The target is a WbqC-like protein from Porphyromonas: MSSYTSRSLLSILMTLLSTAYFPPIQYFSKLYAASGGPVYLEAYESFVKQTYRSRCLIVEARGAQMLSIPVEHGTGRKQTIRELRLSSHGSWQRSHIQAIRTAYGPSPFFEYYWDDIEAELKRQWVHLWDLNLSMIELIASMIDLDICLRETSDYIAPTDSPDDWRYRIRPKHTEADPTFVAPPYYQPFALRHGFVPNASILDLLFNMGPEALIALHKSIVPPKQ

The starting design is a minibinder of 86 residues: EEEEEEEEEEDEEEEIFEEQRERLKELAKVLLAFKKFLKSFKKGNKDHRKRMLEAMIKIFEDAFEKDEVFEILRDRYEKKLQKLLE

This is the structural model for those sequences.
Amino acid sequence: MSSYTSRSLLSILMTLLSTAYFPPIQYFSKLYAASGGPVYLEAYESFVKQTYRSRCLIVEARGAQMLSIPVEHGTGRKQTIRELRLSSHGSWQRSHIQAIRTAYGPSPFFEYYWDDIEAELKRQWVHLWDLNLSMIELIASMIDLDICLRETSDYIAPTDSPDDWRYRIRPKHTEADPTFVAPPYYQPFALRHGFVPNASILDLLFNMGPEALIALHKSIVPPKQ
Amino acid sequence: EEEEEEEEEEDEEEEIFEEQRERLKELAKVLLAFKKFLKSFKKGNKDHRKRMLEAMIKIFEDAFEKDEVFEILRDRYEKKLQKLLE
Repeated sequence: MSSYTSRSLLSILMTLLSTAYFPPIQYFSKLYAASGGPVYLEAYESFVKQTYRSRCLIVEARGAQMLSIPVEHGTGRKQTIRELRLSSHGSWQRSHIQAIRTAYGPSPFFEYYWDDIEAELKRQWVHLWDLNLSMIELIASMIDLDICLRETSDYIAPTDSPDDWRYRIRPKHTEADPTFVAPPYYQPFALRHGFVPNASILDLLFNMGPEALIALHKSIVPPKQ
Repeated sequence: EEEEEEEEEEDEEEEIFEEQRERLKELAKVLLAFKKFLKSFKKGNKDHRKRMLEAMIKIFEDAFEKDEVFEILRDRYEKKLQKLLE
């Protein structure tokens, strides 16, 4: 009993995220707020459909577009997100590469960053987890964000902890986040369709380049004292 | 009168938007040239590489207004360049 209680109390104090595919700016704001301290990625949950775990929101000439990675789901009942396999290579990779190139080809920093991101997307990935982690680390490196990611060693039960973000950063029915404000920044098509807040970190990276880190800094609302 | 004032504000907003776009495009051009330069960098001798880095730092400084954003980027940029010299 006391060992389980100690682990539960410790989990309440940690910053906890799900895995995420080219996650939204809000997700990266939690990495930024950790200031290089450990952030834990939940490795033992089941996959949750229609979330940023396998989807990202990019911004193109006509507005926002959601990209979704197809995953193999339903083999066995207790498959963890860490074990989740991609259902198909090639077709989704080419489709996403083309969509990103179309959306961000006019962006100021697309040519500067794209070759490395494209090369990483073209690798043969087996598990969603590994793809997502590699992309998060690559983008963090590109914006000079110091991060320290750890896997959880067991499933962490949902809590009311203010730092449990696994189910609070999502495409629909988003709960208010009093520690985050979507920062304004340059989007090439904003005069056409309006600014799209809290898009994928790709949108911030390709449009702001090195200044992406400044935008992340401005997105942080300190907790009340 | 109010319609004319609103049109002037929209024109000013478009100018500010376009100025930001051009500033970011110029920075991106400088960084892209620097990235291509660094791919060949490891093949030069130390003195040549140092002179090239100093030239790129000056171009970078000339591309930005001196303000808080510039100082943050400069510090990070210089730290990266020092590691590359090693």

The site combines target helices and loops. The binder's first helix lies across a largely hydrophobic surface that includes the target's Pro108, Phe109, Tyr112 and Tyr186, while its third helix meets Pro210, Ile214 and the acidic Asp144 and Glu211. Every edit is to the binder, and every residue numbered above 100 is the target's. All structures and effects on binding here are computed rather than measured, so they may be mistaken.

Q: What happens if the starting design changes glutamate 13 to lysine and tyrosine 77 to leucine?

A: The pair is predicted to be tolerated, with little change, and the start remains the running best. Neither position 13, in the first helix, nor position 77, in the third, holds a lasting contact with the target before or after, which probably explains the indifference.

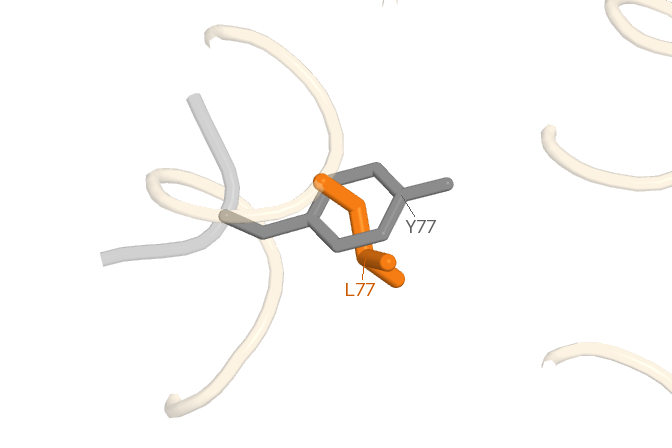
Tyrosine 77 to leucine, with the old side chain gray and the new one orange; target residues, blue in close-ups, are too distant to appear here. Throughout, dashed lines are the polar contacts of just the one model drawn; a bond that most other predictions lack is treated as absent in the text.

Q: How about alanine 28 to tyrosine with lysine 35 to glutamate?

A: Predicted affinity falls steeply. In the first helix, Ala28 sits against the target's Pro108 and Phe109, while Lys35 lies along Tyr112 and hydrogen bonds to its backbone. The variant cannot be placed reliably on the target. A large ring may not fit where a methyl group did, and glutamate cannot donate lysine's hydrogen bond.

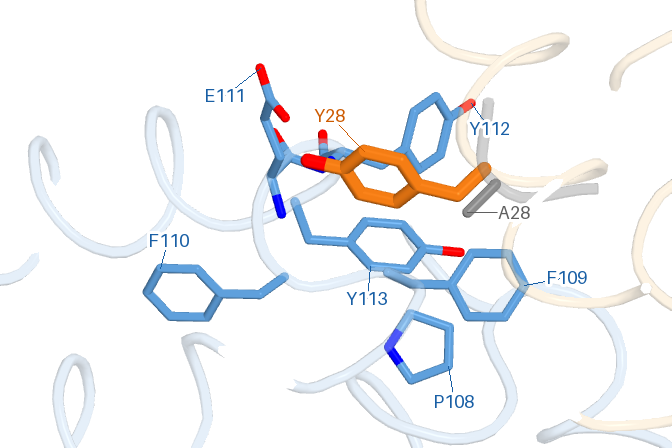
Alanine 28 to tyrosine, overlaid on the earlier pose beside target residues Pro108 through Tyr113.

Q: What follows from arginine 21 to alanine and lysine 35 to histidine?

A: This variant is predicted to bind far worse, and its position on the target is uncertain. Arg21 both rests on the target's Tyr186 and hydrogen bonds to it, which alanine's methyl group cannot reproduce. Histidine may also be too short to reach the Tyr112 backbone. Either loss could be responsible.

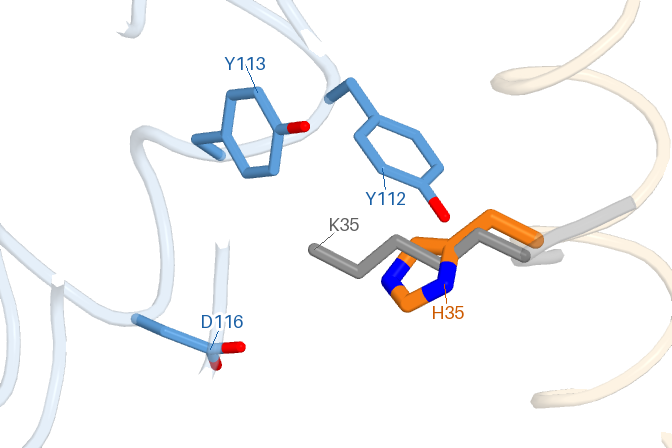
Lysine 35 to histidine, with the target's Tyr112, Tyr113 and Asp116.

Q: Suppose the edits are glutamate 14 to alanine and lysine 80 to glutamine?

A: Predicted affinity is about the same, so neither is kept. Glu14 only grazes the target's Leu191, and alanine gives up little. Glutamine loses the salt bridge from Lys80 to Asp144, which suggests that this ion pair is dispensable in the starting design.

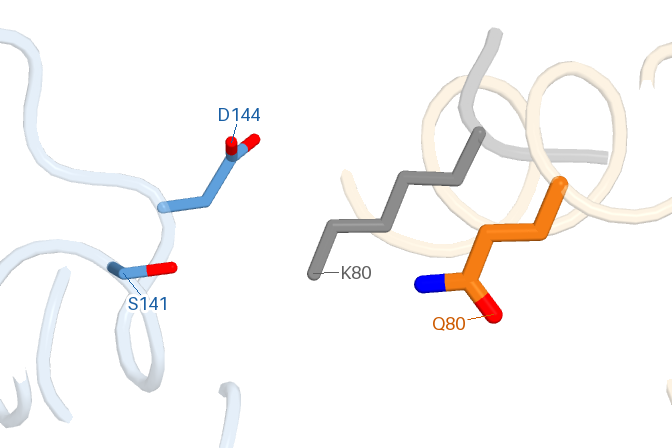
Lysine 80 to glutamine, near the target's Ser141 and Asp144.

Q: What do arginine 23 to glutamine and isoleucine 72 to leucine do?

A: Predicted affinity is lower. Leucine still leans on the target's Ile214, as isoleucine does, but neutral glutamine loses Arg23's salt bridge to Glu211 and finds no replacement. The missing charge is the likelier cause, although the edits are not tested separately.

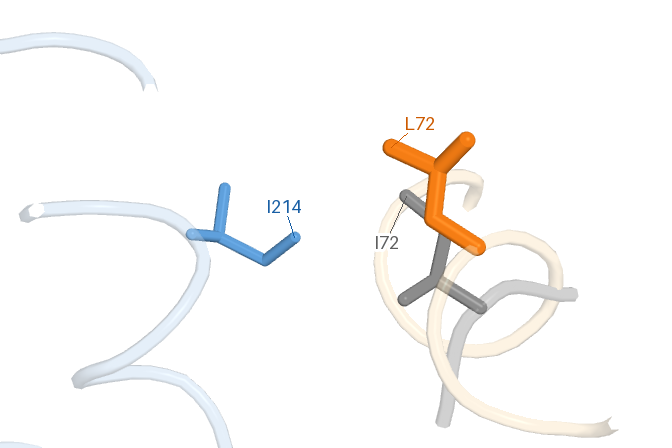
Isoleucine 72 to leucine, beside the target's Ile214.

Q: And arginine 23 to glutamate with alanine 28 to lysine?

A: The combination is predicted to be severely damaging. No trustworthy arrangement emerges, so we can only reason from the old contacts. Glutamate would face the like charge of the target's Glu211, and lysine would push a long, charged side chain against nonpolar Pro108 and Phe109.

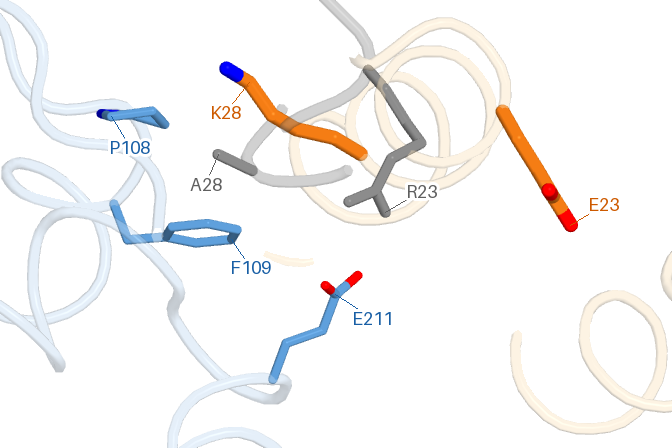
Alanine 28 to lysine and arginine 23 to glutamate, overlaid on the earlier pose with the target's Pro108, Phe109 and Glu211.

Q: How does the binder respond to leucine 31 to isoleucine and leucine 32 to phenylalanine?

A: It is predicted to bind much worse, with no dependable placement. In the running best, Leu31 nestles among the target's Phe109, Tyr112 and Pro210, and Leu32 touches Glu111. Both replacements are hydrophobic, so shape may be the trouble: isoleucine branches nearer the backbone, and phenylalanine is bulkier.

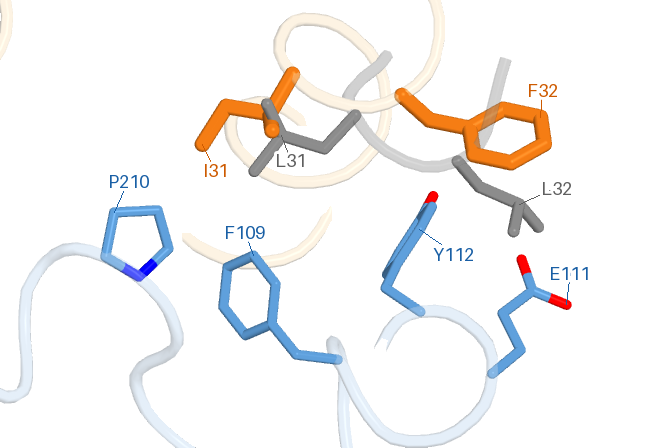
Leucine 31 to isoleucine and leucine 32 to phenylalanine, with the target's Phe109, Glu111, Tyr112 and Pro210.

Q: What comes of leucine 32 to glycine and lysine 35 to tryptophan?

A: Predicted affinity rises sharply, and this variant becomes the running best, carrying both edits forward. Where lysine met Tyr112, Trp35 lies against the target's Tyr113, Leu138, Ser141 and Met142 and hydrogen bonds to Asp116. Tryptophan seems suited to this patch, offering a broad nonpolar ring with a hydrogen bond donor. Gly32 gives up Glu111 and just brushes Tyr112.

The binder also shifts. Its Phe34 reaches Pro210, Leu38 reaches Asp144, and Lys39 pairs with Asp116, while Leu24 and Leu27 leave Phe109 and Ala28 leaves Pro108. Glycine may make room for this movement, so the credit belongs to the pair.

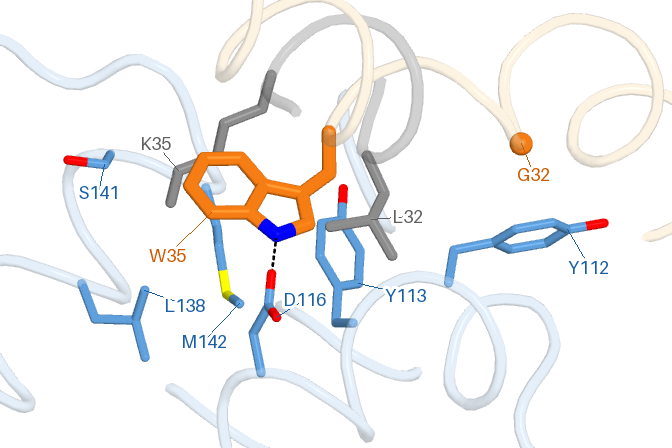
Lysine 35 to tryptophan and leucine 32 to glycine, with the target's Tyr112, Tyr113, Asp116, Leu138, Ser141 and Met142.

Q: On this background, what about leucine 31 to phenylalanine and lysine 80 to glutamine?

A: Predicted affinity is far lower. Leu31 now rests on the target's Pro210, and phenylalanine adds Phe109, Tyr112 and Tyr113. However, the binder moves, separating Trp35 from Asp116 and Leu138, and Phe34 from Pro210. Gln80 again loses the Asp144 bridge. That loss was tolerated earlier, which casts suspicion on the larger ring, though the background has changed.

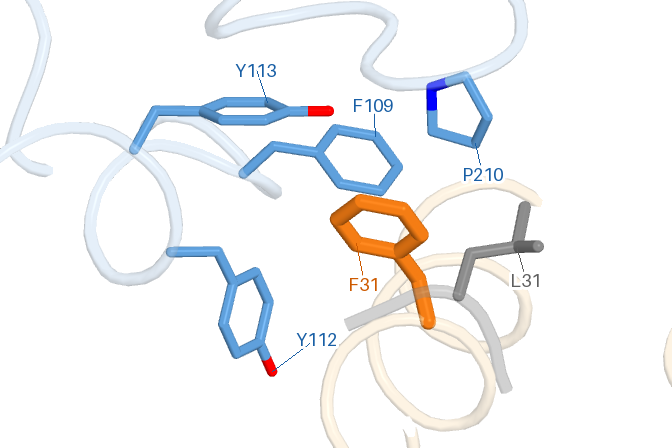
Leucine 31 to phenylalanine, among the target's Phe109, Tyr112, Tyr113 and Pro210.

Q: Where do leucine 31 to alanine and arginine 76 to aspartate lead?

A: To a large fall in predicted affinity. Ala31 still touches the target's Pro210 and adds Phe109. Arg76 holds Asp144 by a salt bridge and a backbone hydrogen bond and lies against Leu213; aspartate does none of this, and Lys80's bridge disappears too. Repulsion from Asp144 plausibly loosens the third helix.

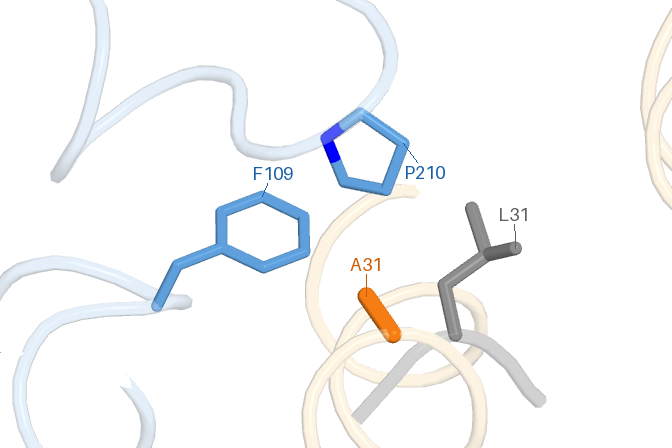
Leucine 31 to alanine, with the target's Phe109 and Pro210.

Q: What would you expect of phenylalanine 17 to tyrosine and leucine 31 to isoleucine?

A: Together they are predicted to be very damaging. Tyr17 keeps the target's Tyr186 and Leu191 and trades Pro188 for Ala190, while Ile31 keeps Pro210. Some contacts even appear elsewhere, so the contacts do not explain a loss this large.

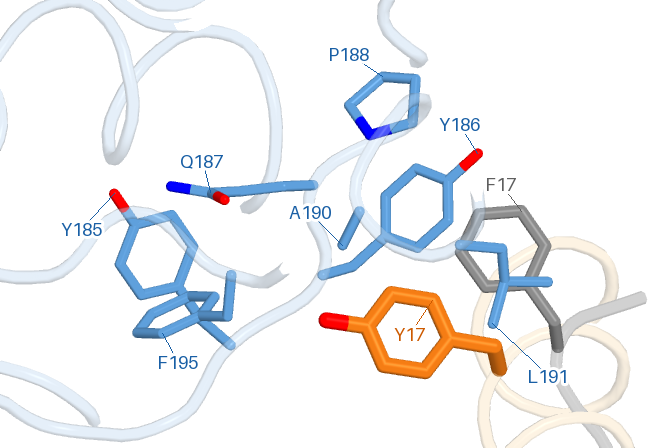
Phenylalanine 17 to tyrosine, with target residues including Tyr186, Pro188, Ala190 and Leu191.

Q: How do tyrosine 77 to lysine and lysine 80 to histidine fare?

A: The variant is predicted to bind far worse, and its docking is unresolved. In the running best, Tyr77 hydrogen bonds to the target's Asp144 and Lys80 forms a salt bridge with it. Both positions accepted other edits at the start, but the shifted binder may depend more on this aspartate.

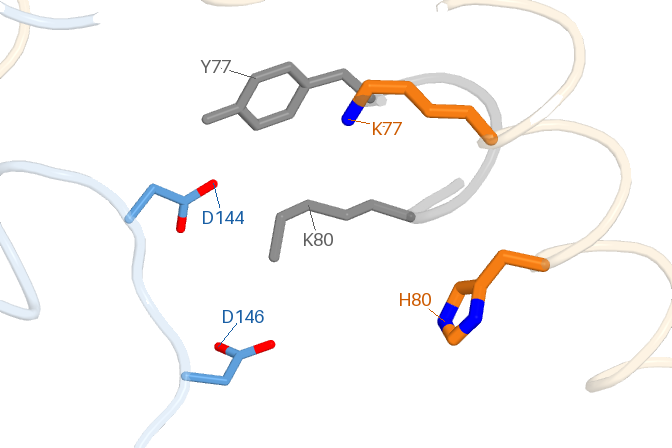
Tyrosine 77 to lysine and lysine 80 to histidine, overlaid on the earlier pose near the target's Asp144 and Asp146.

Q: What is the effect of phenylalanine 34 to tyrosine and lysine 66 to alanine?

A: Predicted affinity falls. Tyr34 loses phenylalanine's contact with the target's Pro210, and the bond from Tyr77 to Asp144 also goes. Position 66, in the second helix, has no stable contact either way, so the added hydroxyl near a nonpolar proline is the more natural suspect.

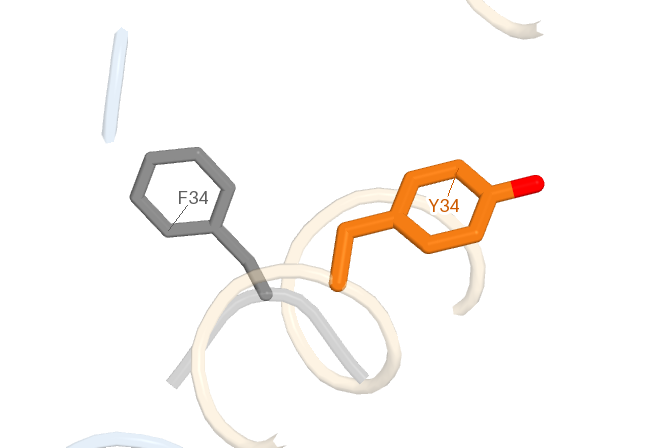
Phenylalanine 34 to tyrosine, with no target residue near enough to be drawn.

Q: And glycine 32 to serine with lysine 42 to isoleucine?

A: Predicted affinity is much lower, and no convincing complex is found. Lys42 hydrogen bonds to the target's Ser141, which isoleucine's side chain cannot do. Serine might also crowd Tyr112, which Gly32 only skims. These explanations cannot be separated here.

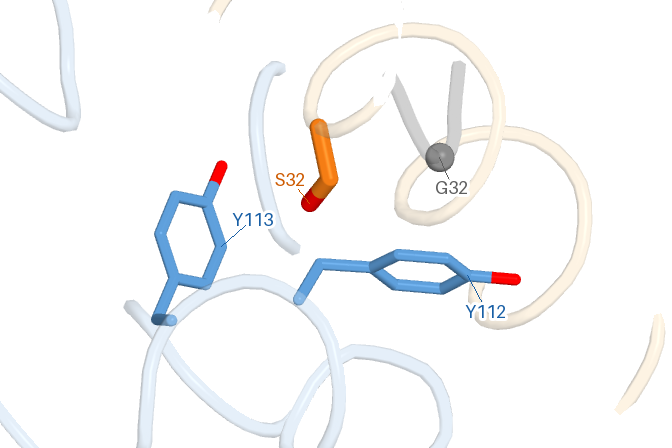
Glycine 32 to serine, overlaid on the earlier pose beside the target's Tyr112 and Tyr113.

Q: What happens with phenylalanine 17 to histidine and tryptophan 35 to lysine?

A: The pair is predicted to be strongly damaging. His17 keeps phenylalanine's contacts and adds hydrogen bonds to the target's backbone at Gln187 and Pro188. Lys35, however, abandons the tryptophan's patch for Tyr112, and the binder shifts, undoing the contacts gained by Phe34, Leu38 and Lys39. This suggests that Trp35 anchors the arrangement, though histidine may carry its own cost.

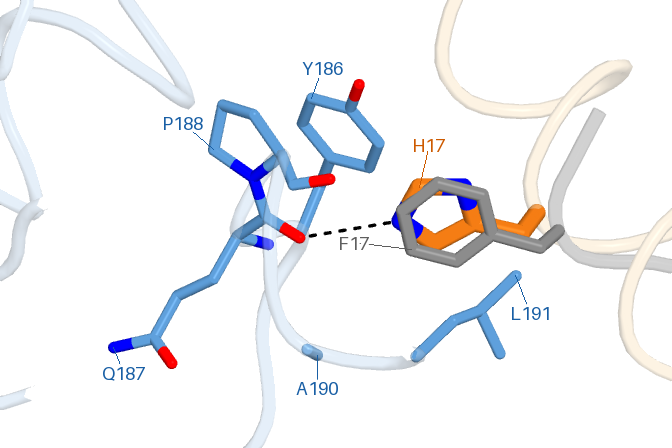
Phenylalanine 17 to histidine, with the target's Tyr186, Gln187, Pro188, Ala190 and Leu191.

Q: How about glutamate 14 to arginine and leucine 38 to glutamine?

A: This variant is predicted to bind worse. Position 14 merely grazes the target's Leu191 with either charge. Leu38 sits against Asp144, whereas glutamine makes only glancing contact with Ser141, Met142 and Asp144, and Tyr77 loses its hydrogen bond. Leucine may help keep this region snug.

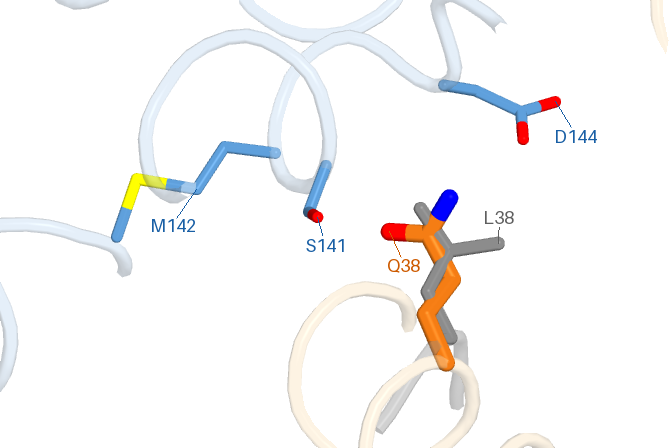
Leucine 38 to glutamine, near the target's Ser141, Met142 and Asp144.

Q: What do glutamate 13 to lysine and isoleucine 72 to glutamate bring?

A: The pair is predicted to be advantageous, and both edits join the running best. Lys13 loses a faint contact with the target's Leu191, and Glu72 only brushes Ile214 and His217, where isoleucine rested on Ile214. Elsewhere, Ala28 regains Pro108 and hydrogen bonds through its backbone to Tyr112, and Leu31 regains Phe109, while Trp35 leaves Leu138 and Val69 leaves Glu211. The edited residues' own contacts do not explain the gain, which may come from better seating of the first helix.

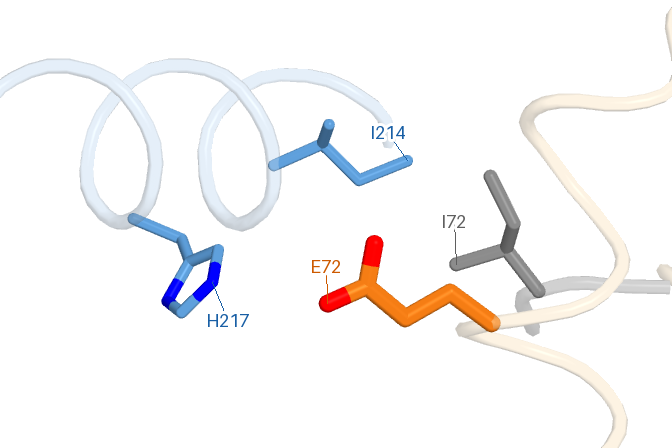
Isoleucine 72 to glutamate, beside the target's Ile214 and His217.

That variant is the best overall and is predicted to bind far better than the start. It carries glutamate 13 to lysine, leucine 32 to glycine, lysine 35 to tryptophan and isoleucine 72 to glutamate.

Its sequence is: EEEEEEEEEEDEKEEIFEEQRERLKELAKVLGAFWKFLKSFKKGNKDHRKRMLEAMIKIFEDAFEKDEVFEELRDRYEKKLQKLLE

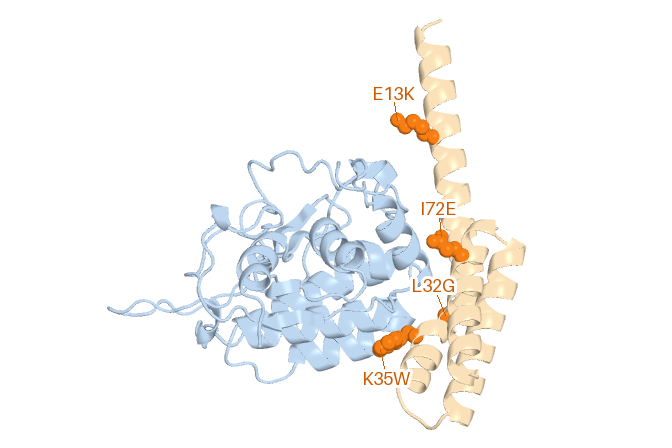
The whole final complex, with the target pale blue, the binder pale orange and side chains that differ from the start as orange spheres.

For this target, the predictions favor a first helix with closely fitted nonpolar side chains. Trp35, accompanied by Gly32, covers the target's Tyr113 and Met142 and bonds to Asp116. Phe17 suits the surface around Tyr186, small Ala28 fits against Pro108 and Phe109, Leu31 and Phe34 meet Pro210, and Leu38 lies by Asp144. Around this core they favor complementary polar partners: Arg23 for the target's Glu211, Lys39 for Asp116, Lys42 for Ser141, and Arg76, Tyr77 and Lys80 for Asp144. Lys13 and Glu72 are favored together at the margins.

Because the edits come in pairs, the warnings about single positions are inferences. The predictions disfavor bulk at binder position 28, reshaping Leu31, removing Trp35, adding polarity at 17, 34 or 38, and placing acids at 23 or 76, opposite the target's own acids.